A lysine on one helix of MJ0127, a putative RNase from Methanocaldococcus jannaschii, touches both chains of the antibody Fv designed against it here. Around it lie hydrophobic side chains, charged patches and a loop.

Target sequence: MPKKDVRAFLYDILENMKDIIDFTNDMTFDEFLKDKKTQKAVIRSLEVIGEAVKNLPEDFINKYPQVPWKGMARLRDKLIHHYFGINYEIIWDIVINKVPNDIKEIEEIIKDIEGEDENSI

Starting design: VH: QVQLQESGPGLVKPSQTLSLTCSFSGFSVTTSGFSIGWIRQPSGKGLEWLAHILRLDSKNYNPSLKSRLTISKDTSKNQVSLKITSVTAADTAVYFCAHMDIITGAFDYWGQGTLVTVSS VL: DIQMTQSTSSLSASVGDRVTITCRASQSIGGDLNWYQQKPGKAVKLLIYYADDLQSGVPSRFSGSGSGTDYTLTISSLQQEDFATYFCQQHNWQTSTFGQGTKLEIK

Predicted structure:
């Protein structure tokens, strides 16, 4: 896969992760449980992230093993298969304890890729 | 290092309530992604999931046993408890507690188990 | 309720054999399947999660595969320490169901 296509998927991943943070900003778990609109927006963003990860080439995935790529793709599959049985405490744990670190990792990967392009000129 | 240990009465009379306690180290009830499950195994038989509990008190029970089961956690003692009411000989089993990965549902660390016998 | 069936309760094999253990779900589970090893006197050990992901510290001779309703655990070259009972488990974020177990014995 060309570097341009990989970069587009990475920006999709990053944008959706940042959206999740914005949707849940200053929210408590009890508020999240009562906010069906935010729940659906967060779940949709997680699905888009996982789908974008599935489009990444295997050799790219293997170059950056510090990101839980496989877990992100599997999460999307789990959300699709368990539509009626979603556990919102699990979703909340992902939002609070996983997404912020994953944002940092994706930002660093984008910087690494953009630095490679500058050196190729 | 993660360790879990079950504590139970050993012997319980029919119709009474069975109370079990899971003590653990290497994580706490306040740890991000905390979850403990209970699984039992009658002699010579398979594993049967009973219940699990998450950090913010989300709980699920085996549907066939739900009316008899209560899982709870004690933050001050760093313990999880399971109660089974109205026990019969069918509840004789080895009882395990195990740490559960909340995303995969996998039980990645198990206690050694405690035998509970229901007998007159 | 999802039922997990391990149709073989006991399997005999020799050291060095390739062994396959099967697990069938009553409906599609999308790869939400874990595998465990149980030996007498030992803690139960997680081998495989998400159908095909190897748990840390588990030897590479163990692998998982499958999709939809049909899943397998494979041991590529059986070792003496692999004689045990093997369980599959499904988890749907609400409930868990274990298969009945397959006991792997020395031929």
């Amino acid at each position: 896969m060309p570097k341009k296509d990989v970069r587009a998927f990475l920006y999709d991943i990053l944008e959706n992760m940042k959206d999740i943070i914005d949707f849940t900003n200053d929210m408590t778990f009890d508020e999240f449980l009562k906010d069906k609109k935010t729940q659906k927006a967060v779940i949709r963003s997680l699905e888009v992230i996982g789908e974008a990860v599935k489009n990444l080439p295997e050799d790219f995935i293997n170059k950056y093993p510090q990101v839980p790529w496989k877990g992100m793709a599997r999460l999307r599959d789990k959300l699709i298969h368990h539509y009626f049985g979603i556990n919102y405490e699990i979703i909340w744990d992902i939002v609070i304890n996983k997404v912020p670190n994953d944002i940092k990792e994706i930002e660093e990967i984008i910087k690494d890729i953009e630095g490679e392009d500058e050196n190729s000129i | 290092q993660v360790q879990l240990q079950e504590s139970g009465p050993g012997l319980v009379k029919p119709s009474q309530t069975l109370s079990l306690t899971c003590s653990f180290s290497g994580f706490s009830v306040t740890t991000s992604g905390f979850s403990i499950g209970w699984i039992r195994q009658p002699s010579g038989k398979g594993l049967e999931w009973l219940a699990h509990i998450l950090r913010l008190d989300s709980k699920n029970y085996n549907p066939s046993l739900k009316s008899r089961l209560t899982i709870s956690k004690d933050t001050s003692k760093n313990q999880v408890s399971l109660k089974i009411t109205s026990v019969t000989a069918a509840d004789t089993a080895v009882y395990f507690c195990a740490h559960m990965d909340i995303i995969t549902g996998a039980f990645d660390y198990w206690g050694q188990g405690t035998l509970v016998t229901v007998s007159s | 309720d999802i039922q997990m069936t391990q149709s073989t309760s006991s399997l005999s094999a020799s050291v060095g054999d390739r062994v396959t253990i099967t697990c069938r779900a009553s409906q599609s589970i999308g790869g939400d399947l874990n595998w465990y090893q149980q030996k007498p006197g030992k803690a139960v050990k997680l081998l495989i999660y998400y159908a095909d992901d190897l748990q840390s510290g588990v030897p590479s001779r163990f692998s998982g595969s499958g999709s939809g309703t049909d899943y397998t655990l494979t041991i590529s070259s059986l070792q003496q320490e692999d004689f045990a009972t093997y369980f599959c488990q499904q988890h749907n974020w609400q409930t868990s169901t274990f298969g009945q177990g397959t006991k792997l014995e020395i031929k």

All structures and outcomes here are predictions from a structural model, plausible but untested by experiment. The prefixes H: and L: mark the binder's heavy and light chains, each numbered sequentially; unprefixed residues belong to the target.

What does lysine do in place of H:Leu54, which rests against Glu89?

Result: The candidate is a far poorer predicted binder. It cannot be placed reliably on the target, so no contacts explain the drop.

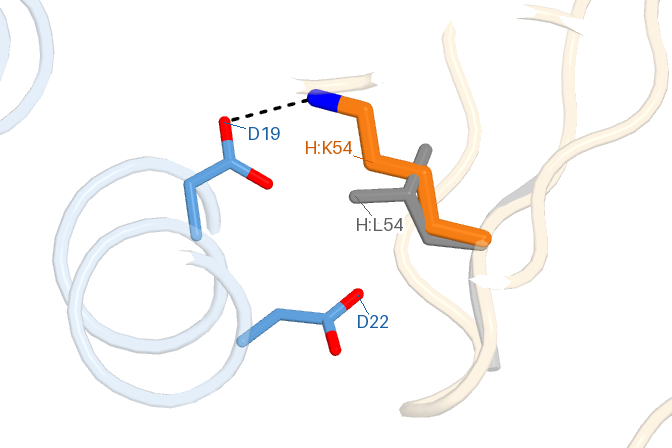
Lysine (orange) in place of H:Leu54 (gray), with target residues Asp19 and Asp22 (blue) and the old binder overlaid on the new pose. The close-ups each come from a single predicted structure, whose polar contacts are dashed; some don't hold up in repeat predictions, and the text doesn't count them.

What about serine in place of L:Asn92, which grazes Gly85?

Result: It ranks slightly higher and becomes the best design so far. The serine only brushes Lys78, but neighboring L:Trp93 gains contact with His82 and Gly85 and hydrogen bonds to the His82 backbone. The benefit may therefore be indirect.

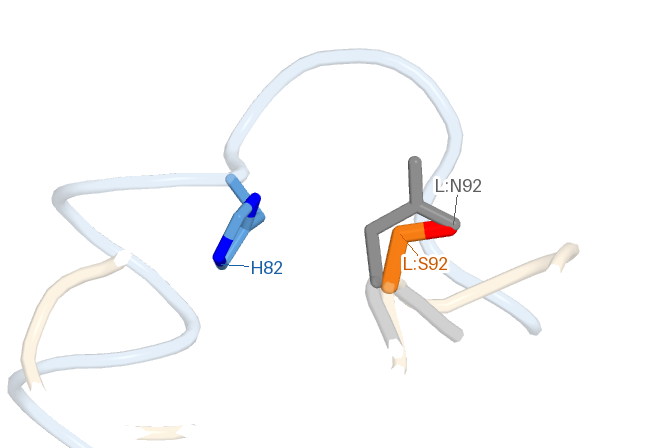
Serine in place of L:Asn92, with His82.

H:Ile102 touches Ile90 and Asp93, L:Trp93 lies among Leu75, Lys78, Leu79, Ile86 and Ile90, and L:Gln94 meets Gly85. What happens with leucine, phenylalanine and threonine in their respective places?

Result: The ranking hardly moves, and nothing is kept. Phenylalanine occupies the same hydrophobic patch and threonine reaches Phe84 and Asn87, while leucine loses Ile90. Gains and losses may cancel.

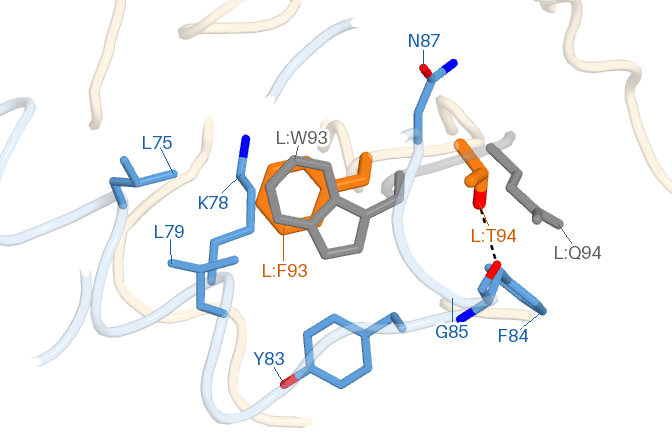
Phenylalanine in place of L:Trp93 and threonine in place of L:Gln94, with Leu75, Lys78, Leu79, Phe84 and Asn87.

How does leucine in place of H:Ile102, beside Ile90 and Asp93, fare with tyrosine in place of L:Gly30, which skims His81?

Result: This candidate ties roughly with the best design so far, which stands. Leucine keeps both partners and tyrosine leans on His81 and His82, a gain perhaps offset by the lost salt bridge between L:Asp52 and Lys70.

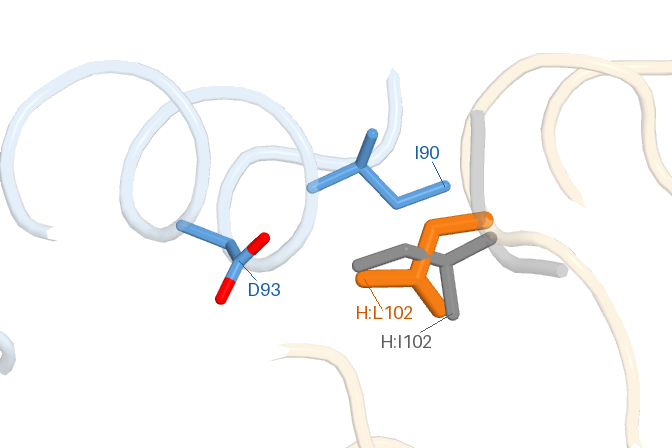
Leucine in place of H:Ile102, with Ile90 and Asp93.

What follows from valine in place of L:Trp93, which covers the hydrophobic patch and bonds to His82?

Result: The calculation disfavors it. Valine touches only His82 and Phe84, and is probably too short to reach the leucines and isoleucines that the ring covers. New backbone hydrogen bonds to Arg74 and His82 apparently do not compensate.

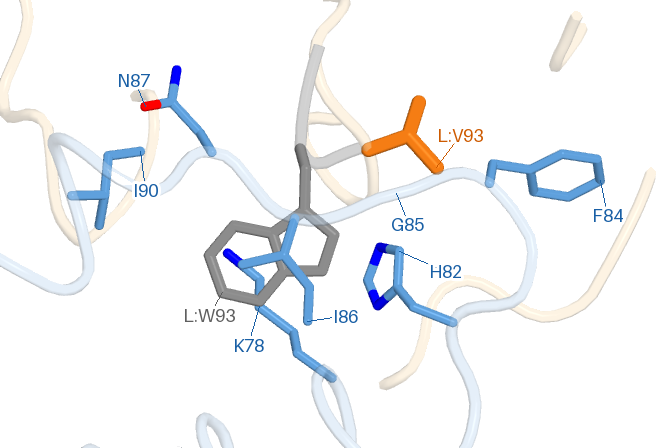
Valine in place of L:Trp93, with Lys78, His82, Phe84, Ile86 and Ile90.

What about glutamate in place of H:Leu56, which contacts Phe29 and Glu89, plus phenylalanine in place of L:Trp93 on the patch?

Result: The pair ranks lower, though both positions keep their main contacts. An acid beside Glu89 and the nonpolar Phe29 is a plausible cost, but that change is not tested alone.

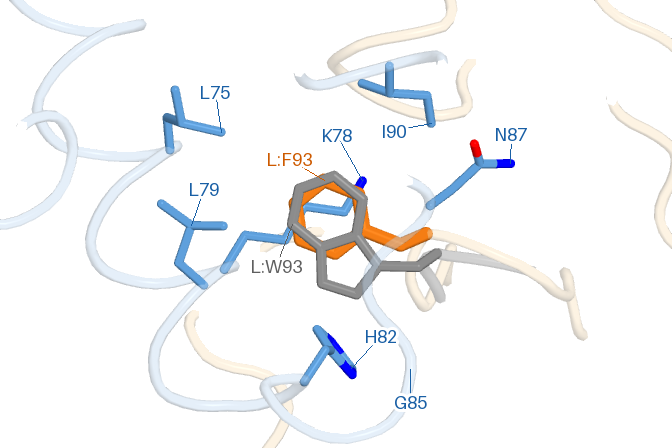
Phenylalanine in place of L:Trp93, with Leu75, Lys78, Leu79, His82 and Ile90.

H:Asn60 scarcely reaches Asn87, H:Asp101 has no steady target partner, and L:Trp93 covers the patch. What if they become aspartate, glutamate and phenylalanine, respectively?

Result: This is a better predicted binder, and all three changes carry forward. H:Asp60 hydrogen bonds to Asn87, while L:Phe93 stays on the patch and pairs its backbone with that of Asn87. The backbone of H:Ile103 also bonds to Lys78. A firmer hold on the target loop may explain the gain, though no single change can be credited, and H:Glu101 still lacks a steady contact.

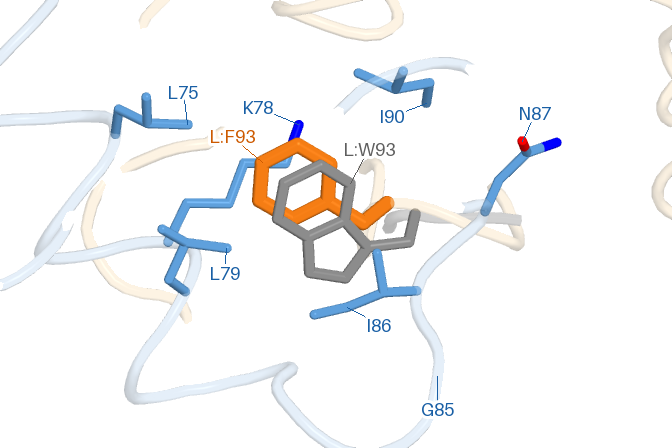
Phenylalanine in place of L:Trp93, with Leu75, Leu79, Ile86, Asn87 and Ile90.

What comes of proline in place of H:Ser32, which hydrogen bonds to Asn97, with leucine in place of H:Ile102, against Ile90 and Asp93?

Result: The candidate ranks lower. Proline, having no hydrogen bond donor, gives up the bond to Asn97, and leucine slips off Ile90. Either loss could matter.

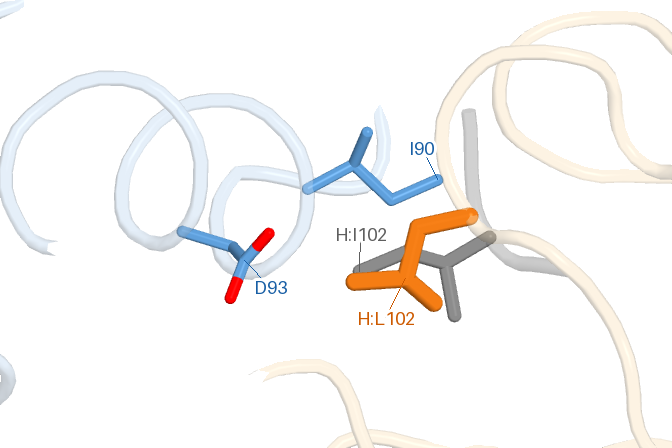
Leucine in place of H:Ile102, with Ile90 and Asp93.

How about alanine in place of L:His91, which hydrogen bonds to Lys78, and threonine in place of L:Gln94, which touches Gly85?

Result: The calculation favors the pair, making it the best design so far. Alanine only grazes Lys78, but threonine lies along Gly85, Ile86 and Asn87. Its compact, branched side chain may fit this loop well enough to outweigh the lost hydrogen bonds, including that from L:Phe93 to Asn87, although alanine could also contribute.

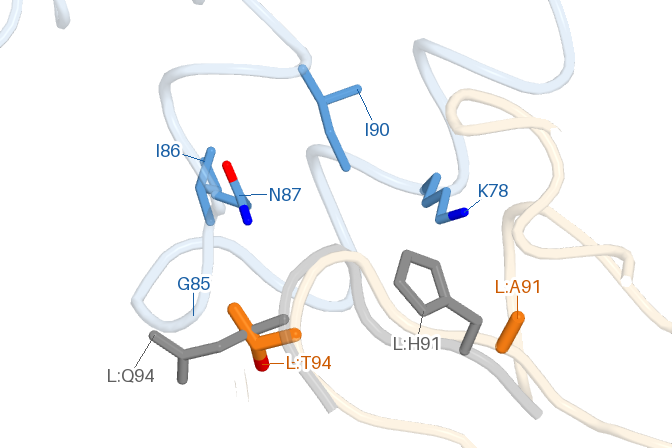
Threonine in place of L:Gln94 and alanine in place of L:His91, with Lys78, Gly85, Ile86 and Asn87.

What does tyrosine alone do in place of L:Gly30, now in faint contact with Asp77 and His81?

Result: Predicted binding is about the same, and the change is dropped. The tyrosine settles against His81 and its backbone bonds to Arg74, suggesting that added contact here is worth little.

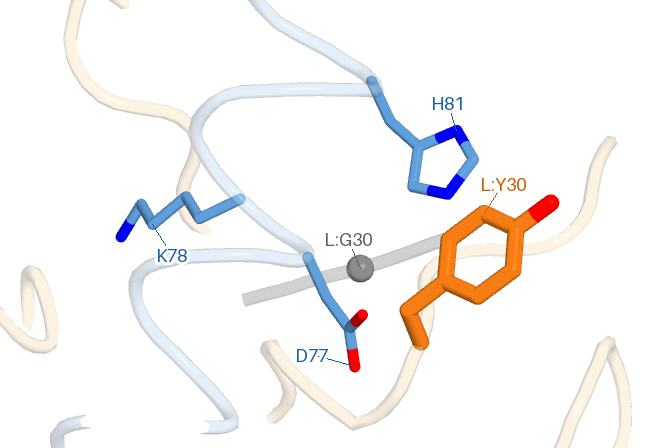
Tyrosine in place of L:Gly30, with Asp77, Lys78 and His81.

What happens with histidine in place of H:Leu56, next to Phe29 and Glu89, and leucine in place of H:Ile102, next to Ile90 and Asp93?

Result: A poorer predicted binder emerges. Both positions keep their partners, but H:Ser58 loses its bond to Asn87 and L:Thr94 leaves Ile86. Histidine, like glutamate, may be too polar beside Phe29, though its effect is not isolated.

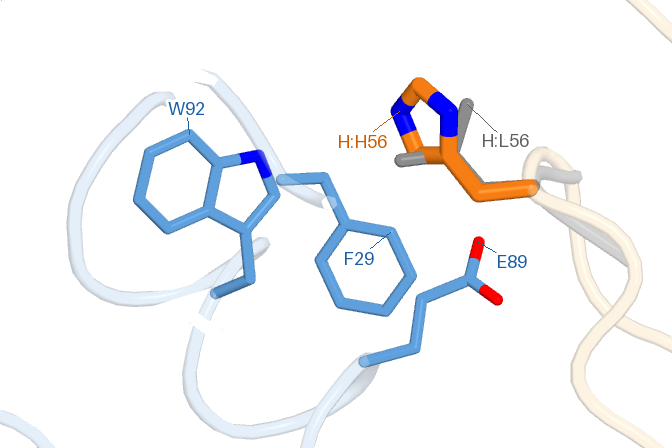
Histidine in place of H:Leu56, with Phe29, Glu89 and Trp92.

L:Gly30 brushes Asp77 and His81, L:Ser92 brushes Lys78 and His82, and L:Phe93 sits on the patch. How do tyrosine, asparagine and tryptophan fare in their respective places?

Result: Together they are disfavored by the calculation. Tyrosine meets His81 and Tyr83, and the other two reach Phe84, with tryptophan still on the patch. However, H:Ser58 and H:Asp60 lose their bonds to Asn87, and H:Ile103 its bond to Lys78. The light chain may be gaining contact at the heavy chain's expense.

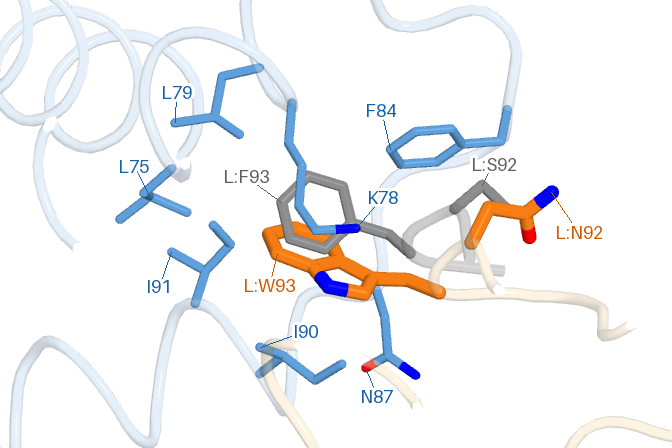
Tryptophan in place of L:Phe93 and asparagine in place of L:Ser92, with Lys78, Leu79, Phe84 and Asn87.

H:Leu54 lies against Glu89 and Ile90, H:Arg55 bonds to Glu89 through its backbone, and L:Ile29 grazes His81. What if they become tyrosine, lysine and leucine, respectively?

Result: The candidate ranks slightly lower. Those contacts persist and tyrosine adds Asn87, so the contacts do not explain the dip.

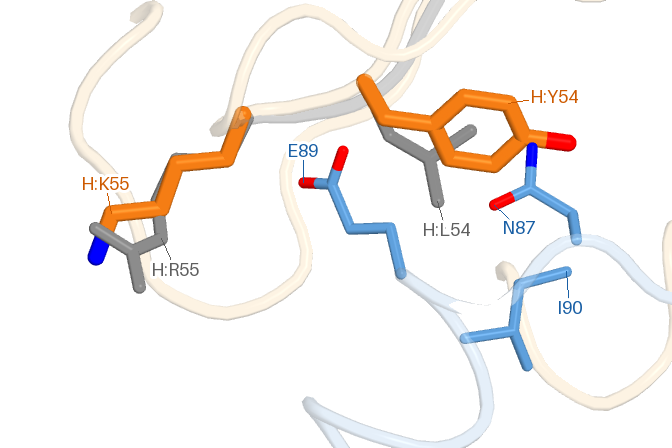
Tyrosine in place of H:Leu54 and lysine in place of H:Arg55, with Asn87, Glu89 and Ile90.

What about threonine in place of L:Ser92, which lightly touches Lys78 and His82?

Result: The ranking is essentially unchanged, so serine stays. Threonine contacts Phe84, apparently to little benefit.

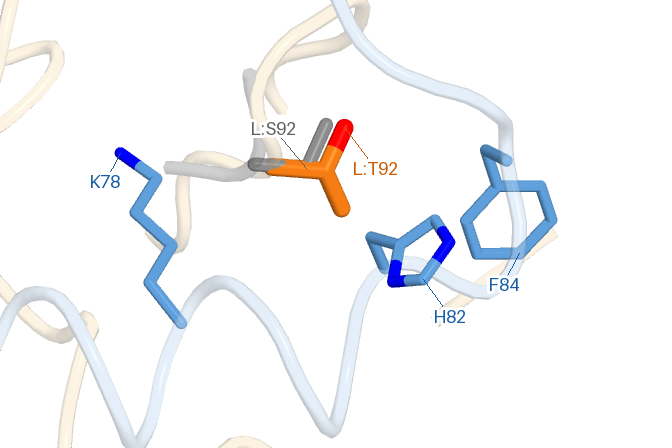
Threonine in place of L:Ser92, with Lys78, His82 and Phe84.

What follows from isoleucine in place of H:Arg55, whose backbone bonds to Glu89, with arginine in place of L:Phe93 on the patch?

Result: The candidate ranks far lower. Isoleucine preserves the backbone bond, but arginine leaves the patch and contacts only His82. The likeliest cause is a charge that suits this nonpolar surface poorly, though the two changes are not separated.

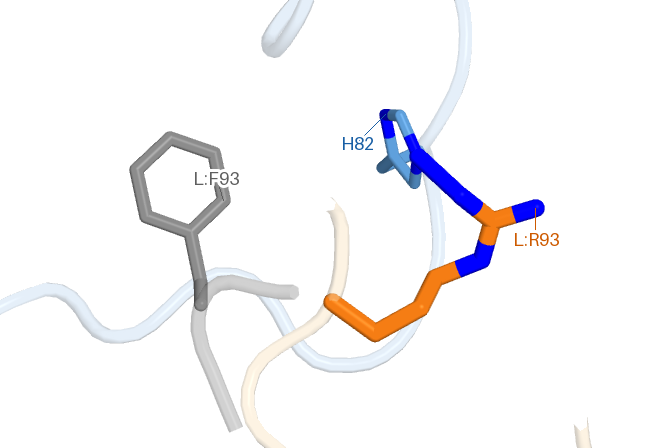
Arginine in place of L:Phe93, with His82 and the old binder overlaid on the new pose.

The best design overall is the candidate that introduces L:Ala91 and L:Thr94, carrying L:Ser92, H:Asp60, H:Glu101 and L:Phe93 from earlier steps. It is a far better predicted binder than the start, with a confidently modelled interface.

Final design: VH: QVQLQESGPGLVKPSQTLSLTCSFSGFSVTTSGFSIGWIRQPSGKGLEWLAHILRLDSKDYNPSLKSRLTISKDTSKNQVSLKITSVTAADTAVYFCAHMEIITGAFDYWGQGTLVTVSS VL: DIQMTQSTSSLSASVGDRVTITCRASQSIGGDLNWYQQKPGKAVKLLIYYADDLQSGVPSRFSGSGSGTDYTLTISSLQQEDFATYFCQQASFTTSTFGQGTKLEIK

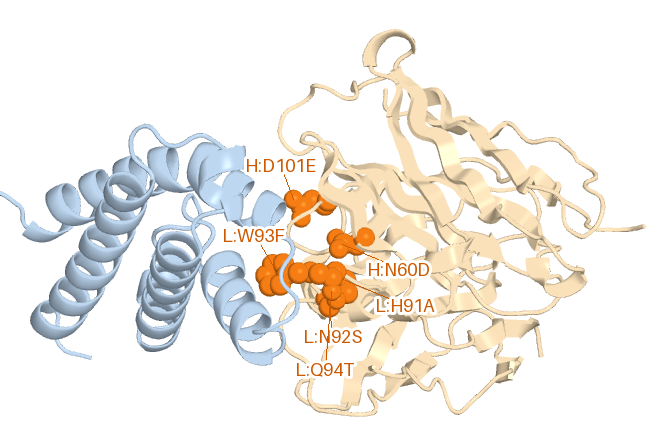
The final complex, with the target pale blue, the binder pale orange and side chains that differ from the start as orange spheres.

What does this target want from a binder?

The predictions favor an aromatic ring at L:93 against Leu75, Lys78, Leu79, Ile86 and Ile90, and phenylalanine is large enough. Around it they favor compact residues: serine or threonine at L:92 and, as a pair, L:Ala91 and L:Thr94. On the heavy chain they favor leucines at H:54 and H:56, with short polar side chains at H:58 and H:60 bonding to Asn87.

The modelled interface also retains H:Ser32 on Asn97, hydrophobic packing from H:Ile102 and H:Ile103, and L:Tyr50 against Arg74. Salt bridges join L:Asp32 to Lys78, and L:Asp52 and L:Asp53 to Lys70, although these acids are never varied.

The predictions disfavor lysine at H:54 and valine at L:93. Judging from combined changes, they also disfavor arginine at L:93, polar residues at H:56 and proline at H:32. Extra contact with His81, Tyr83 or Phe84 brings no predicted gain in these candidates.